User: Which surface does this 90-residue minibinder cover on its target, a DUF4937 domain-containing protein from Bacillaceae?

Target: MIIKKVICHVKDGMDQTFSTGQERWADLRECKGFIAQYGGWSKDNVANIIAFWNDYQSYDNFNNLDHDLIYKRTNQKESIESINVRVEDINVRDSMYGIFINLQQSG

Starting binder: MTKKEKFDLLGEALDKGFKEKDPKEREKALEKFIKIAEEFGVLAIGYYSLDQIIEQLDKNDPRYKTFKKILKKLLKKAKKVYEKEKKENQ

Here is the predicted structure of the unmutated complex.
Amino acid sequence: MIIKKVICHVKDGMDQTFSTGQERWADLRECKGFIAQYGGWSKDNVANIIAFWNDYQSYDNFNNLDHDLIYKRTNQKESIESINVRVEDINVRDSMYGIFINLQQSG
Amino acid sequence: MTKKEKFDLLGEALDKGFKEKDPKEREKALEKFIKIAEEFGVLAIGYYSLDQIIEQLDKNDPRYKTFKKILKKLLKKAKKVYEKEKKENQ
């Protein structure tokens, strides 16, 4: 399973423009291999988005074929000061075991 | 219910928990979130979604304690699932 983590710093006074642009990402629901995407504001002008894809090929096909077209339609580029994107490929069953072990070590 | 509808329900509960200003209603929404994640067999998605939010929240944010509490509850459920699967494979 592919996990895409996005941290977006939005320009002052442009949070509504950014939020309106996020509504156009609804087309993701029809992309092959898309599972889910969730987002929220962690602090003023900092948006956090996490997306889940079945596999790397589905994610990569989206990035090469659909991402830039959706992004251009959103006008979000104008609202964004900076963006950080991280992508991880995880085994879901192994991640449940690893999650449990990590909590024992951090607790 | 379709897979997409299940993930939409999960997202609605998370969004309500994130936006809710009343601490009791916030906790109730996030408890629903982990219940849905457990019922659909997607506790890993639940974990990474909560962990992402907690990582980015200021520790003084009024939502922080609730999200940490709910993450602990999710991990107790994940432990039960892991232990059950281990017994079934023995």

Model: It covers a set of strands and the helices beside them. Binder helix 1 lies along target Arg29 and the strand from Ile35 to Trp41. Helix 3 meets target strand residues including Met1, Ile3, Lys5 and Phe52, while helix 4 rests against the target helix bearing Tyr97 and Phe100.

All structures and binding changes here are computed predictions, not measurements. Each variant carries replacements in the binder and is compared with its parent, the best design so far.

User: Is Tyr47Trp likely to be harmful to binding?

Model: Yes, likely very harmful. Tyr47, in helix 3, rests against target Ile99, and with tryptophan the binder cannot be placed reliably on the target. The larger ring may not fit there. The starting design remains the parent.

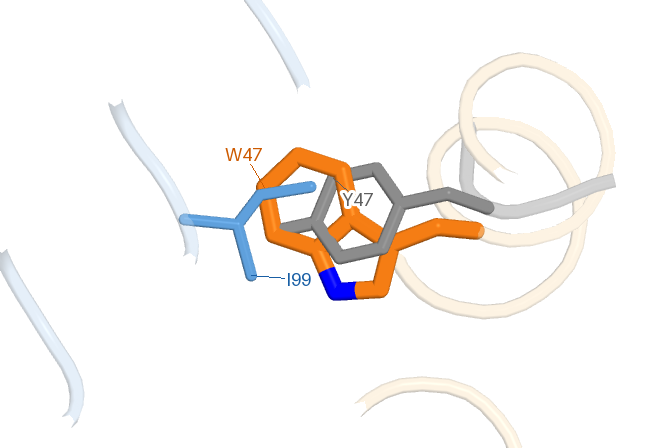
Tyr47Trp beside target Ile99, with the old side chain gray, the new one orange and target residues blue. In every panel, a dashed line is a polar contact in that particular model; the description keeps to bonds found in a majority of the models.

User: What happens to binding in the Gln52Phe variant?

Model: It likely goes up. In helix 3, glutamine touches target Lys5, whereas phenylalanine also reaches Ile7, Asn48, Ile49 and Ile50. Covering this largely nonpolar patch with a ring probably outweighs the lost contact between binder Leu57 and target Ser42. This variant becomes the parent.

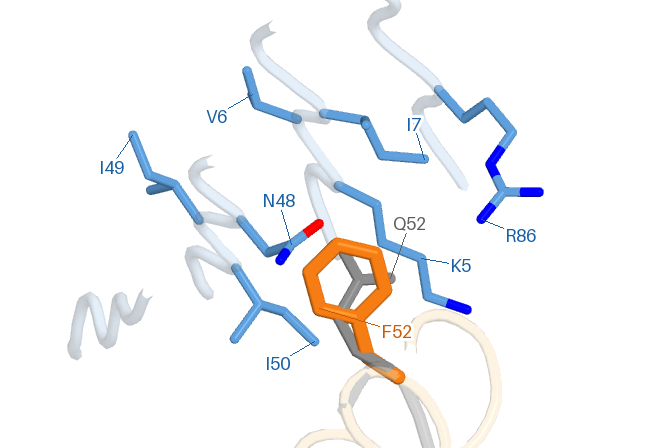
Gln52Phe with target Lys5, Ile7, Asn48, Ile49 and Ile50.

User: Following Phe18Tyr, how does the binder compare with the parent?

Model: It is predicted to bind better. Either ring in helix 1 lies against target Gly40 and Trp41. The gains appear elsewhere: binder Tyr47 meets target Met96, binder Leu57 regains target Ser42, and binder Arg63 hydrogen-bonds to the target's Trp41 backbone. The added hydroxyl may suit the polar backbone nearby. Tyr18 is carried forward.

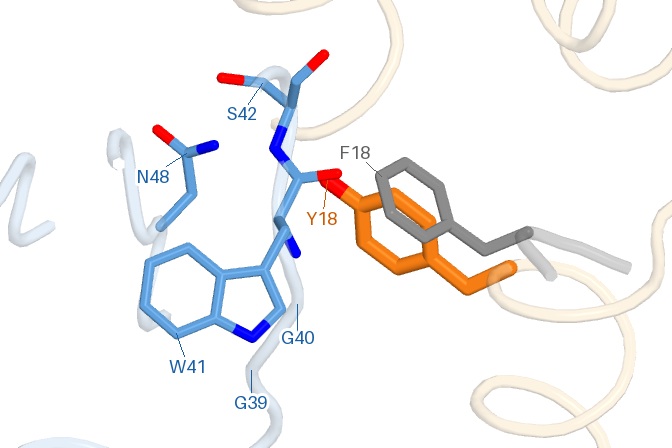
Phe18Tyr with target Gly40, Trp41 and Ser42.

User: Would the Tyr48Phe variant bind better or worse than the parent?

Model: Neither; it is predicted to be about the same. This helix 3 ring still covers target Met1, Ile3, Phe52 and Ile90 but loses its hydrogen bond to Ser95, suggesting that the ring matters more than the hydroxyl. The parent keeps Tyr48.

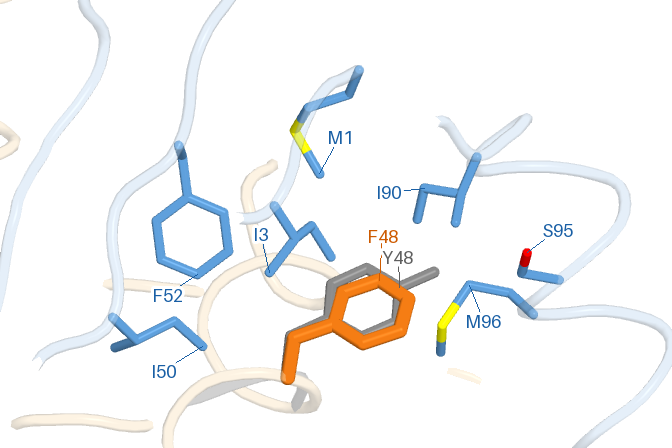
Tyr48Phe with target Met1, Ile3, Phe52, Ile90 and Ser95.

User: Would Tyr48Asn + Gln56Tyr + Leu75Tyr make binding weaker or stronger?

Model: Much weaker, most likely. Binder Asn48 gives up target Met1, Phe52 and Ser95 for hydrogen bonds to Lys5 and Glu88. Binder Tyr56 trades target Asn48 for a bond to Arg86, and Tyr75, in helix 4, loses target Ile99 and Leu103. New polar bonds apparently cannot make up for lost nonpolar packing, though no single replacement can be blamed. None is kept.

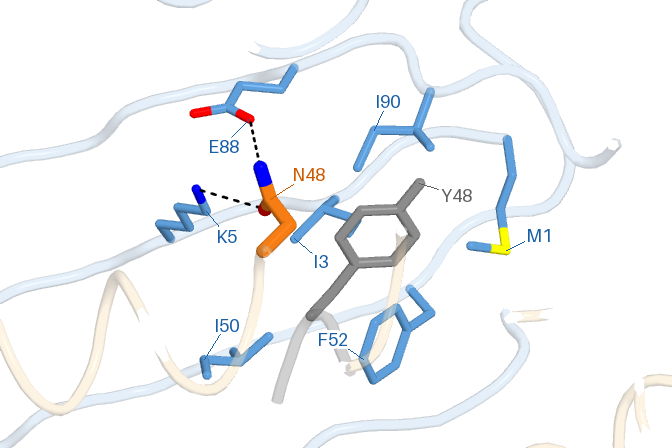
Tyr48Asn with target Ile3, Lys5, Phe52, Glu88 and Ile90.

User: Is Ile45Val likely to harm binding?

Model: No, it is likely neutral. Isoleucine in helix 3 touches target Met1 and Phe52, while the shorter valine reaches only Phe52. The extra carbon seems to add little, and the parent is unchanged.

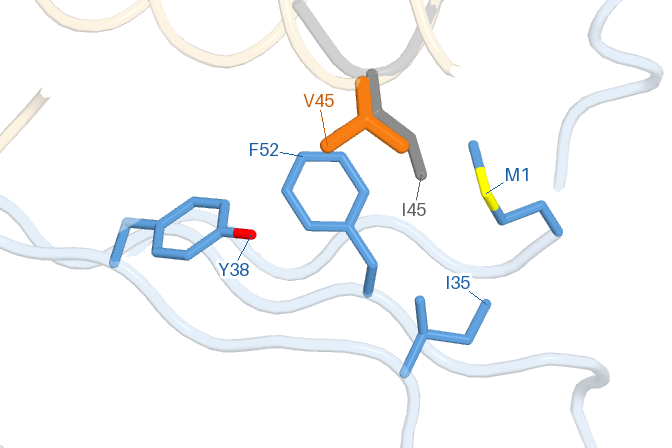
Ile45Val with target Met1 and Phe52.

User: What happens to binding with Arg63Gln?

Model: It likely goes down. Arg63, in helix 4, hydrogen-bonds to the target backbone at Trp41 and Ser42. Glutamine makes no lasting contact, perhaps because it is too short, and the salt bridge from binder Lys4 to target Glu30 also disappears. Arg63 stays.

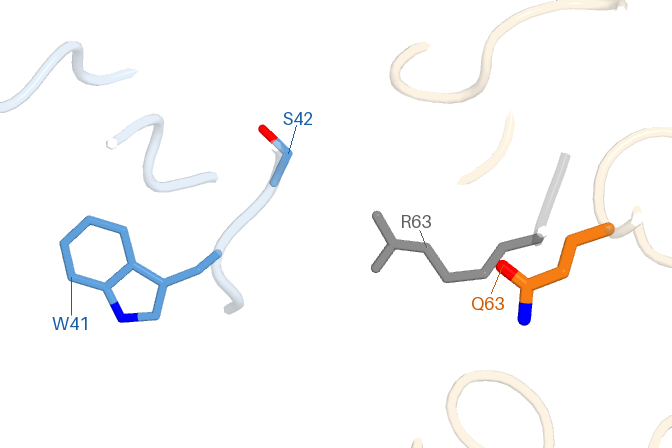
Arg63Gln with target Trp41 and Ser42.

User: Following Gly11Trp + Ile45Tyr + Lys86Glu, how does the binder compare with the parent?

Model: It is expected to bind better. In helix 1, Gly11 only grazes target Tyr38, but tryptophan spreads over Ala36, Gln37, Tyr38 and Phe52 and hydrogen-bonds to the Gln37 backbone. Binder Tyr45 adds target Ile35 to Met1 and Phe52. In helix 4, Glu86 forms a salt bridge with target Arg93, where lysine only brushes Tyr97. Binder Asp15 also gains a hydrogen bond to target Tyr38.

Fuller packing and charge pairing may both help, but their shares cannot be separated. All three replacements enter the parent.

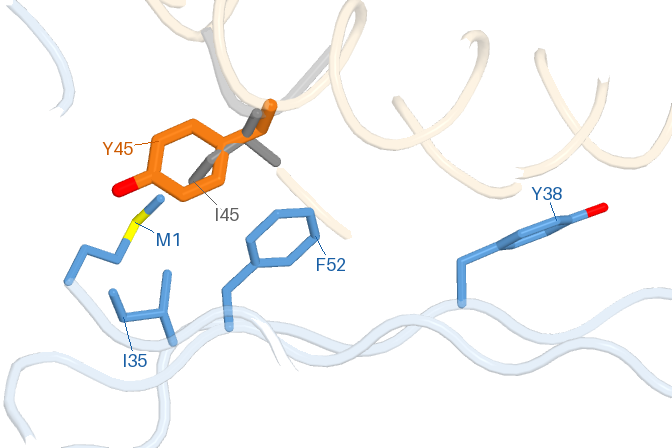
Ile45Tyr with target Met1, Ile35, Tyr38 and Phe52.

User: Would the Tyr45Gln variant bind better or worse?

Model: Far worse than the parent, by prediction. Glutamine keeps target Met1 and Phe52 but loses Ile35, and binder Trp11 comes away from target Phe52. Since isoleucine and valine behave alike here, the site probably needs nonpolar surface, which a tyrosine ring offers and an amide does not. Tyr45 stays.

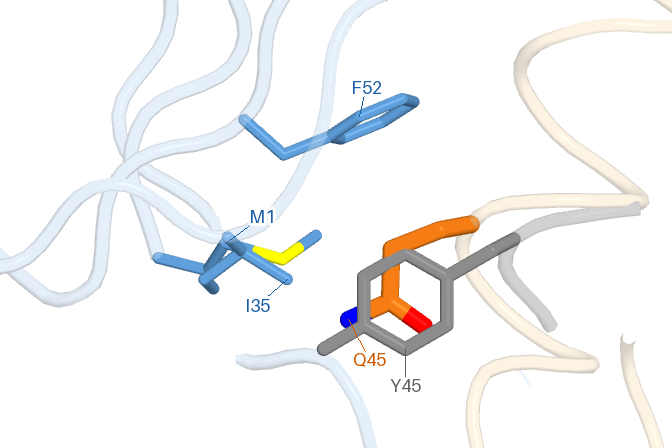
Tyr45Gln with target Met1, Ile35 and Phe52.

User: Would binding be weaker or stronger with Leu14Phe + Phe52Tyr + Ala78Glu?

Model: Weaker, most likely. Binder Phe14 touches target Tyr38 as leucine does. Binder Tyr52 bonds to the target's Val6 backbone but loses Ile7 and Ile49, while binder Glu78 adds target Met96 to Phe100. Placing a hydroxyl and a charge against nonpolar patches may be costly, though neither is tested alone. The parent stands.

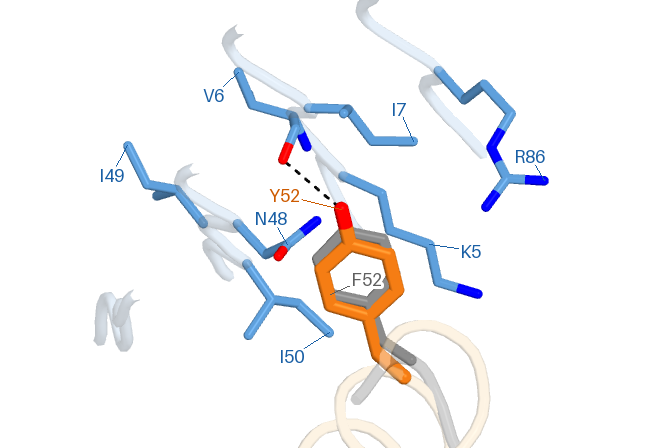
Phe52Tyr with target Val6, Ile7, Ile49 and Ile50.

User: Is Asp8Glu + Trp11Ser + Asp15Glu likely to be harmful?

Model: Yes, likely very harmful to binding. In helix 1, Glu8 preserves the salt bridge to target Arg29, but Ser11 hardly reaches target Ala36 and Gln37, and Glu15 loses its hold on target Tyr38. Removing the broad tryptophan ring is a plausible cause, although the other replacements may contribute. None is carried forward.

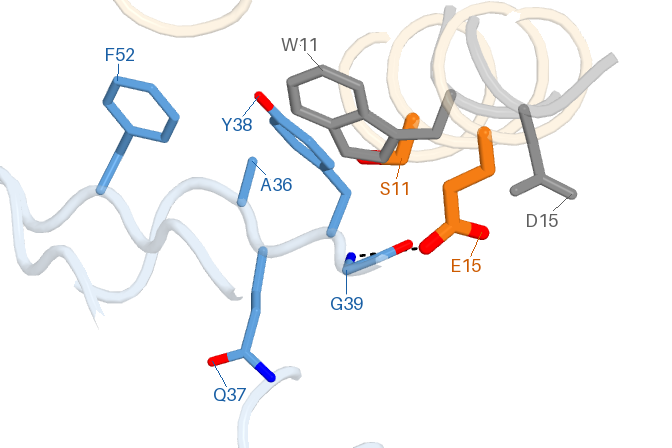
Trp11Ser + Asp15Glu with target Ala36, Gln37, Tyr38 and Gly39.

User: What happens to binding in the Lys79Ile variant?

Model: It likely stays put. In helix 4, lysine lies against target Phe100 and Gln104, and isoleucine against Met96, Tyr97 and Phe100. Binder Trp11 and Tyr18 meanwhile lose some packing, so gains and losses may cancel. The parent keeps Lys79.

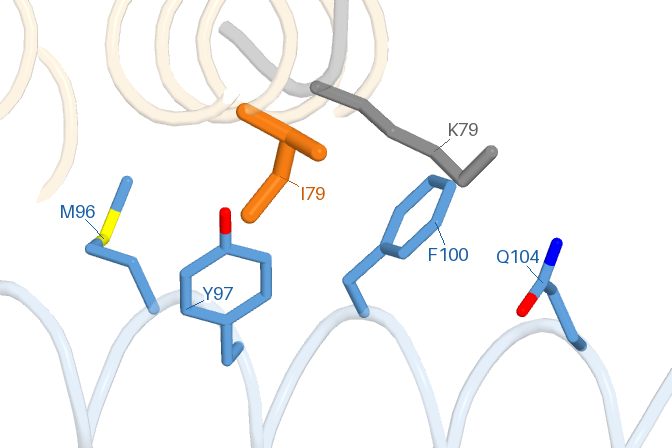
Lys79Ile with target Met96, Tyr97, Phe100 and Gln104.

User: Following Tyr47Phe + Leu57Phe + Lys79Ala, how does the binder compare?

Model: It is predicted to bind worse than the parent. Binder Phe47 keeps target Ile99 but loses Met96, loop residue Phe57 leaves target Ser42, and Ala79 keeps target Phe100 without Gln104. Each position sheds contact, so the cost may be shared. The variant is set aside.

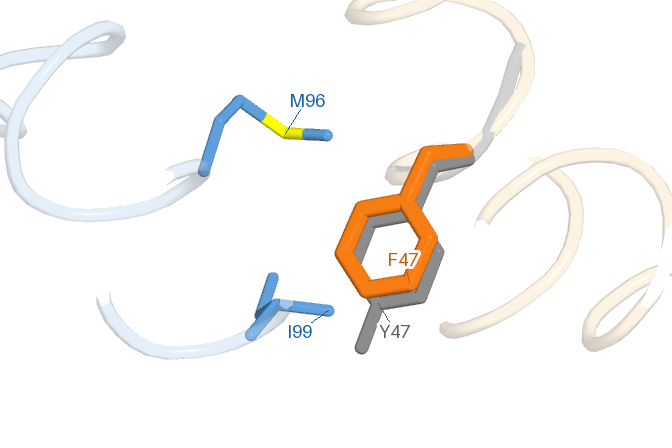
Tyr47Phe with target Met96 and Ile99.

User: Would Phe7Leu + Trp11Ala + Tyr18Phe bind better or worse than the parent?

Model: Far worse, as modelled. Binder Leu7 still meets target Ile35 and Ala36, but Ala11 retains only target Tyr38. Binder Phe18 lacks the hydrogen bonds that the parent's Tyr18 now makes to the target backbone at Trp41 and Ser42. Helix 1 probably suffers from losing both bulk and polar anchoring. The parent is unchanged.

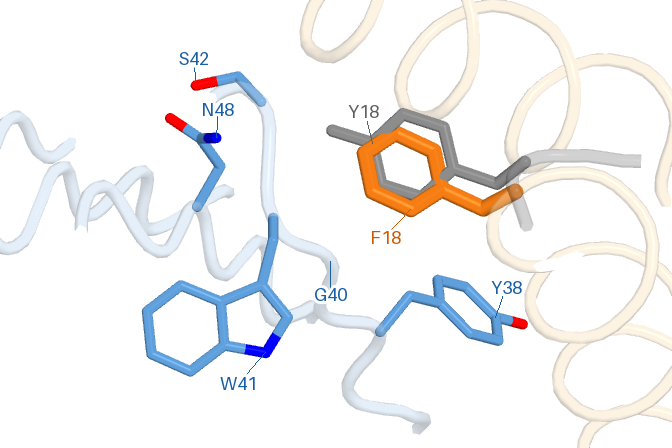
Tyr18Phe with target Gly40, Trp41 and Ser42.

User: Would Lys79Phe make binding weaker or stronger?

Model: Weaker, most likely. The ring keeps target Phe100 and exchanges Gln104 for Tyr97, while binder Trp11, Tyr18 and Leu57 each lose some packing. Isoleucine brings similar losses with no predicted penalty, so the contacts do not clearly explain this result. Lys79 stays.

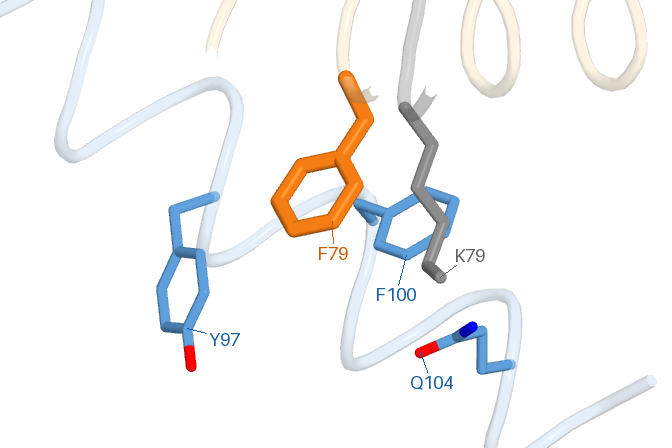
Lys79Phe with target Tyr97, Phe100 and Gln104.

User: Is Phe52Tyr + Leu75Phe + Lys79Arg likely to harm binding?

Model: Yes, likely severely. In the parent, Phe52 covers the patch around target Ile7, Leu75 meets target Ile99, and Lys79 meets target Phe100 and Gln104. The variant has no dependable bound arrangement, so its contacts are unknown. Three larger side chains might crowd the interface. None is kept.

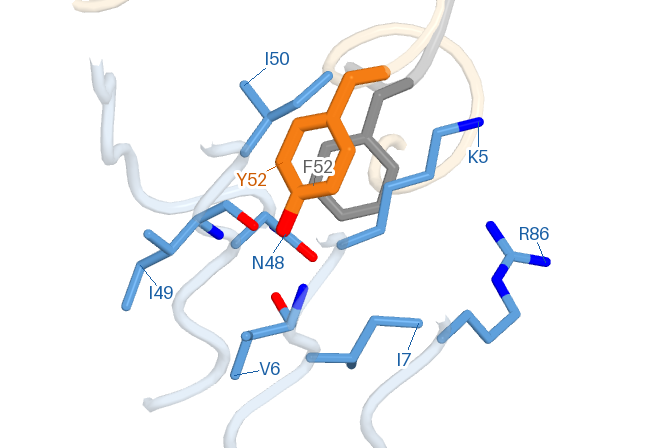
Phe52Tyr, with the variant laid onto the parent's pose, near target Lys5, Ile7 and Ile50.

User: What happens to binding with Asp8Arg?

Model: It likely stays about level. Asp8, in helix 1, pairs with target Arg29, whereas arginine finds no steady partner. Tolerance of a reversed charge suggests that this salt bridge contributes little, perhaps because water competes for it. The parent keeps Asp8.

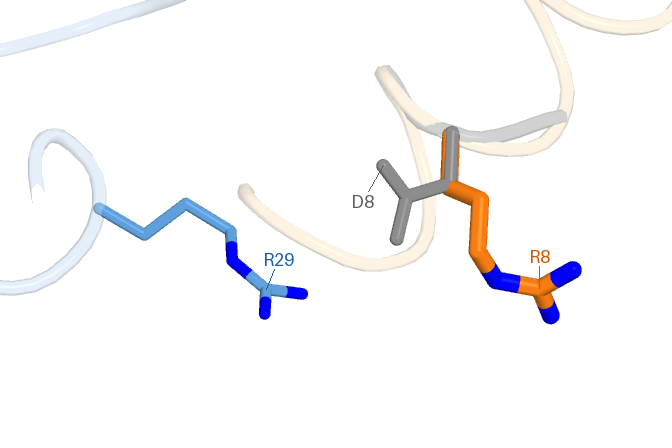
Asp8Arg with target Arg29.

User: Following Leu75Ile, how does the binder compare with the parent?

Model: It is expected to bind comparably. Leucine in helix 4 touches target Ile99, and isoleucine adds Phe100 and Leu103, while binder Tyr48 loses target Met96. These equally sized nonpolar side chains seem interchangeable here, and Leu75 stays.

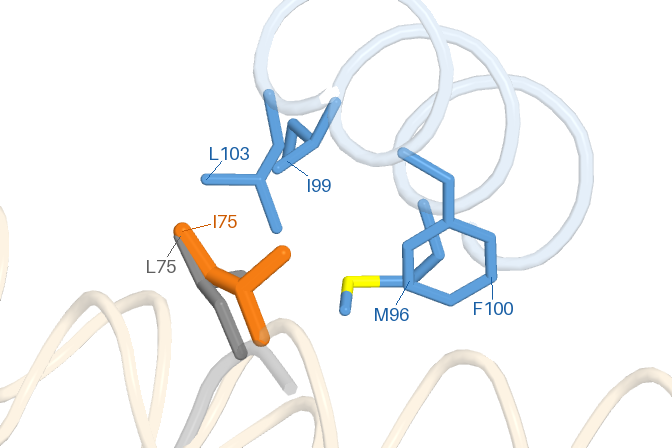
Leu75Ile with target Met96, Ile99, Phe100 and Leu103.

User: Which design is best overall?

Model: The one carrying Gly11Trp + Phe18Tyr + Ile45Tyr + Gln52Phe + Lys86Glu. It is predicted to bind far better than the starting design, with a confidently modelled interface.

Its sequence: MTKKEKFDLLWEALDKGYKEKDPKEREKALEKFIKIAEEFGVLAYGYYSLDFIIEQLDKNDPRYKTFKKILKKLLKKAKKVYEKEEKENQ

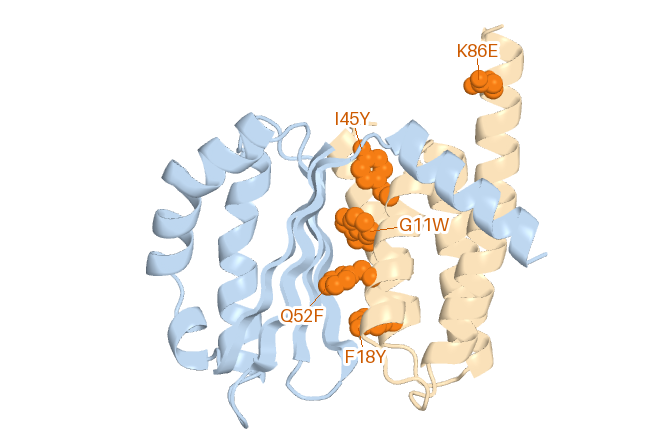
The whole final complex, with the target pale blue, the binder pale orange and side chains that differ from the start as orange spheres.

User: What does this target want from a binder?

Model: The predictions favor broad nonpolar coverage of the target's strands. Binder Phe52 covers the patch around target Ile7 and Ile50, tyrosine or phenylalanine at binder position 48 covers target Ile3 and Ile90, and binder Tyr45 spans target Met1, Ile35 and Phe52. Binder Trp11 appears to extend that coverage, although it only ever changes alongside other positions.

They also favor hydrogen bonds to the target backbone at Trp41 and Ser42, supplied by binder Tyr18 and Arg63. Against the target helix, they favor tyrosine at binder position 47, leucine or isoleucine at 75, and lysine or isoleucine at 79. Salt bridges have less support: the one from binder Asp8 seems dispensable, and the one from Glu86 is never isolated.

The replacements to avoid, by these predictions, are glutamine at binder position 45 or 63, tryptophan at 47 and phenylalanine at 79. Small residues at 11, asparagine at 48, tyrosine at 52 and aromatic rings at 75 also look unfavorable, though that evidence comes only from combined replacements.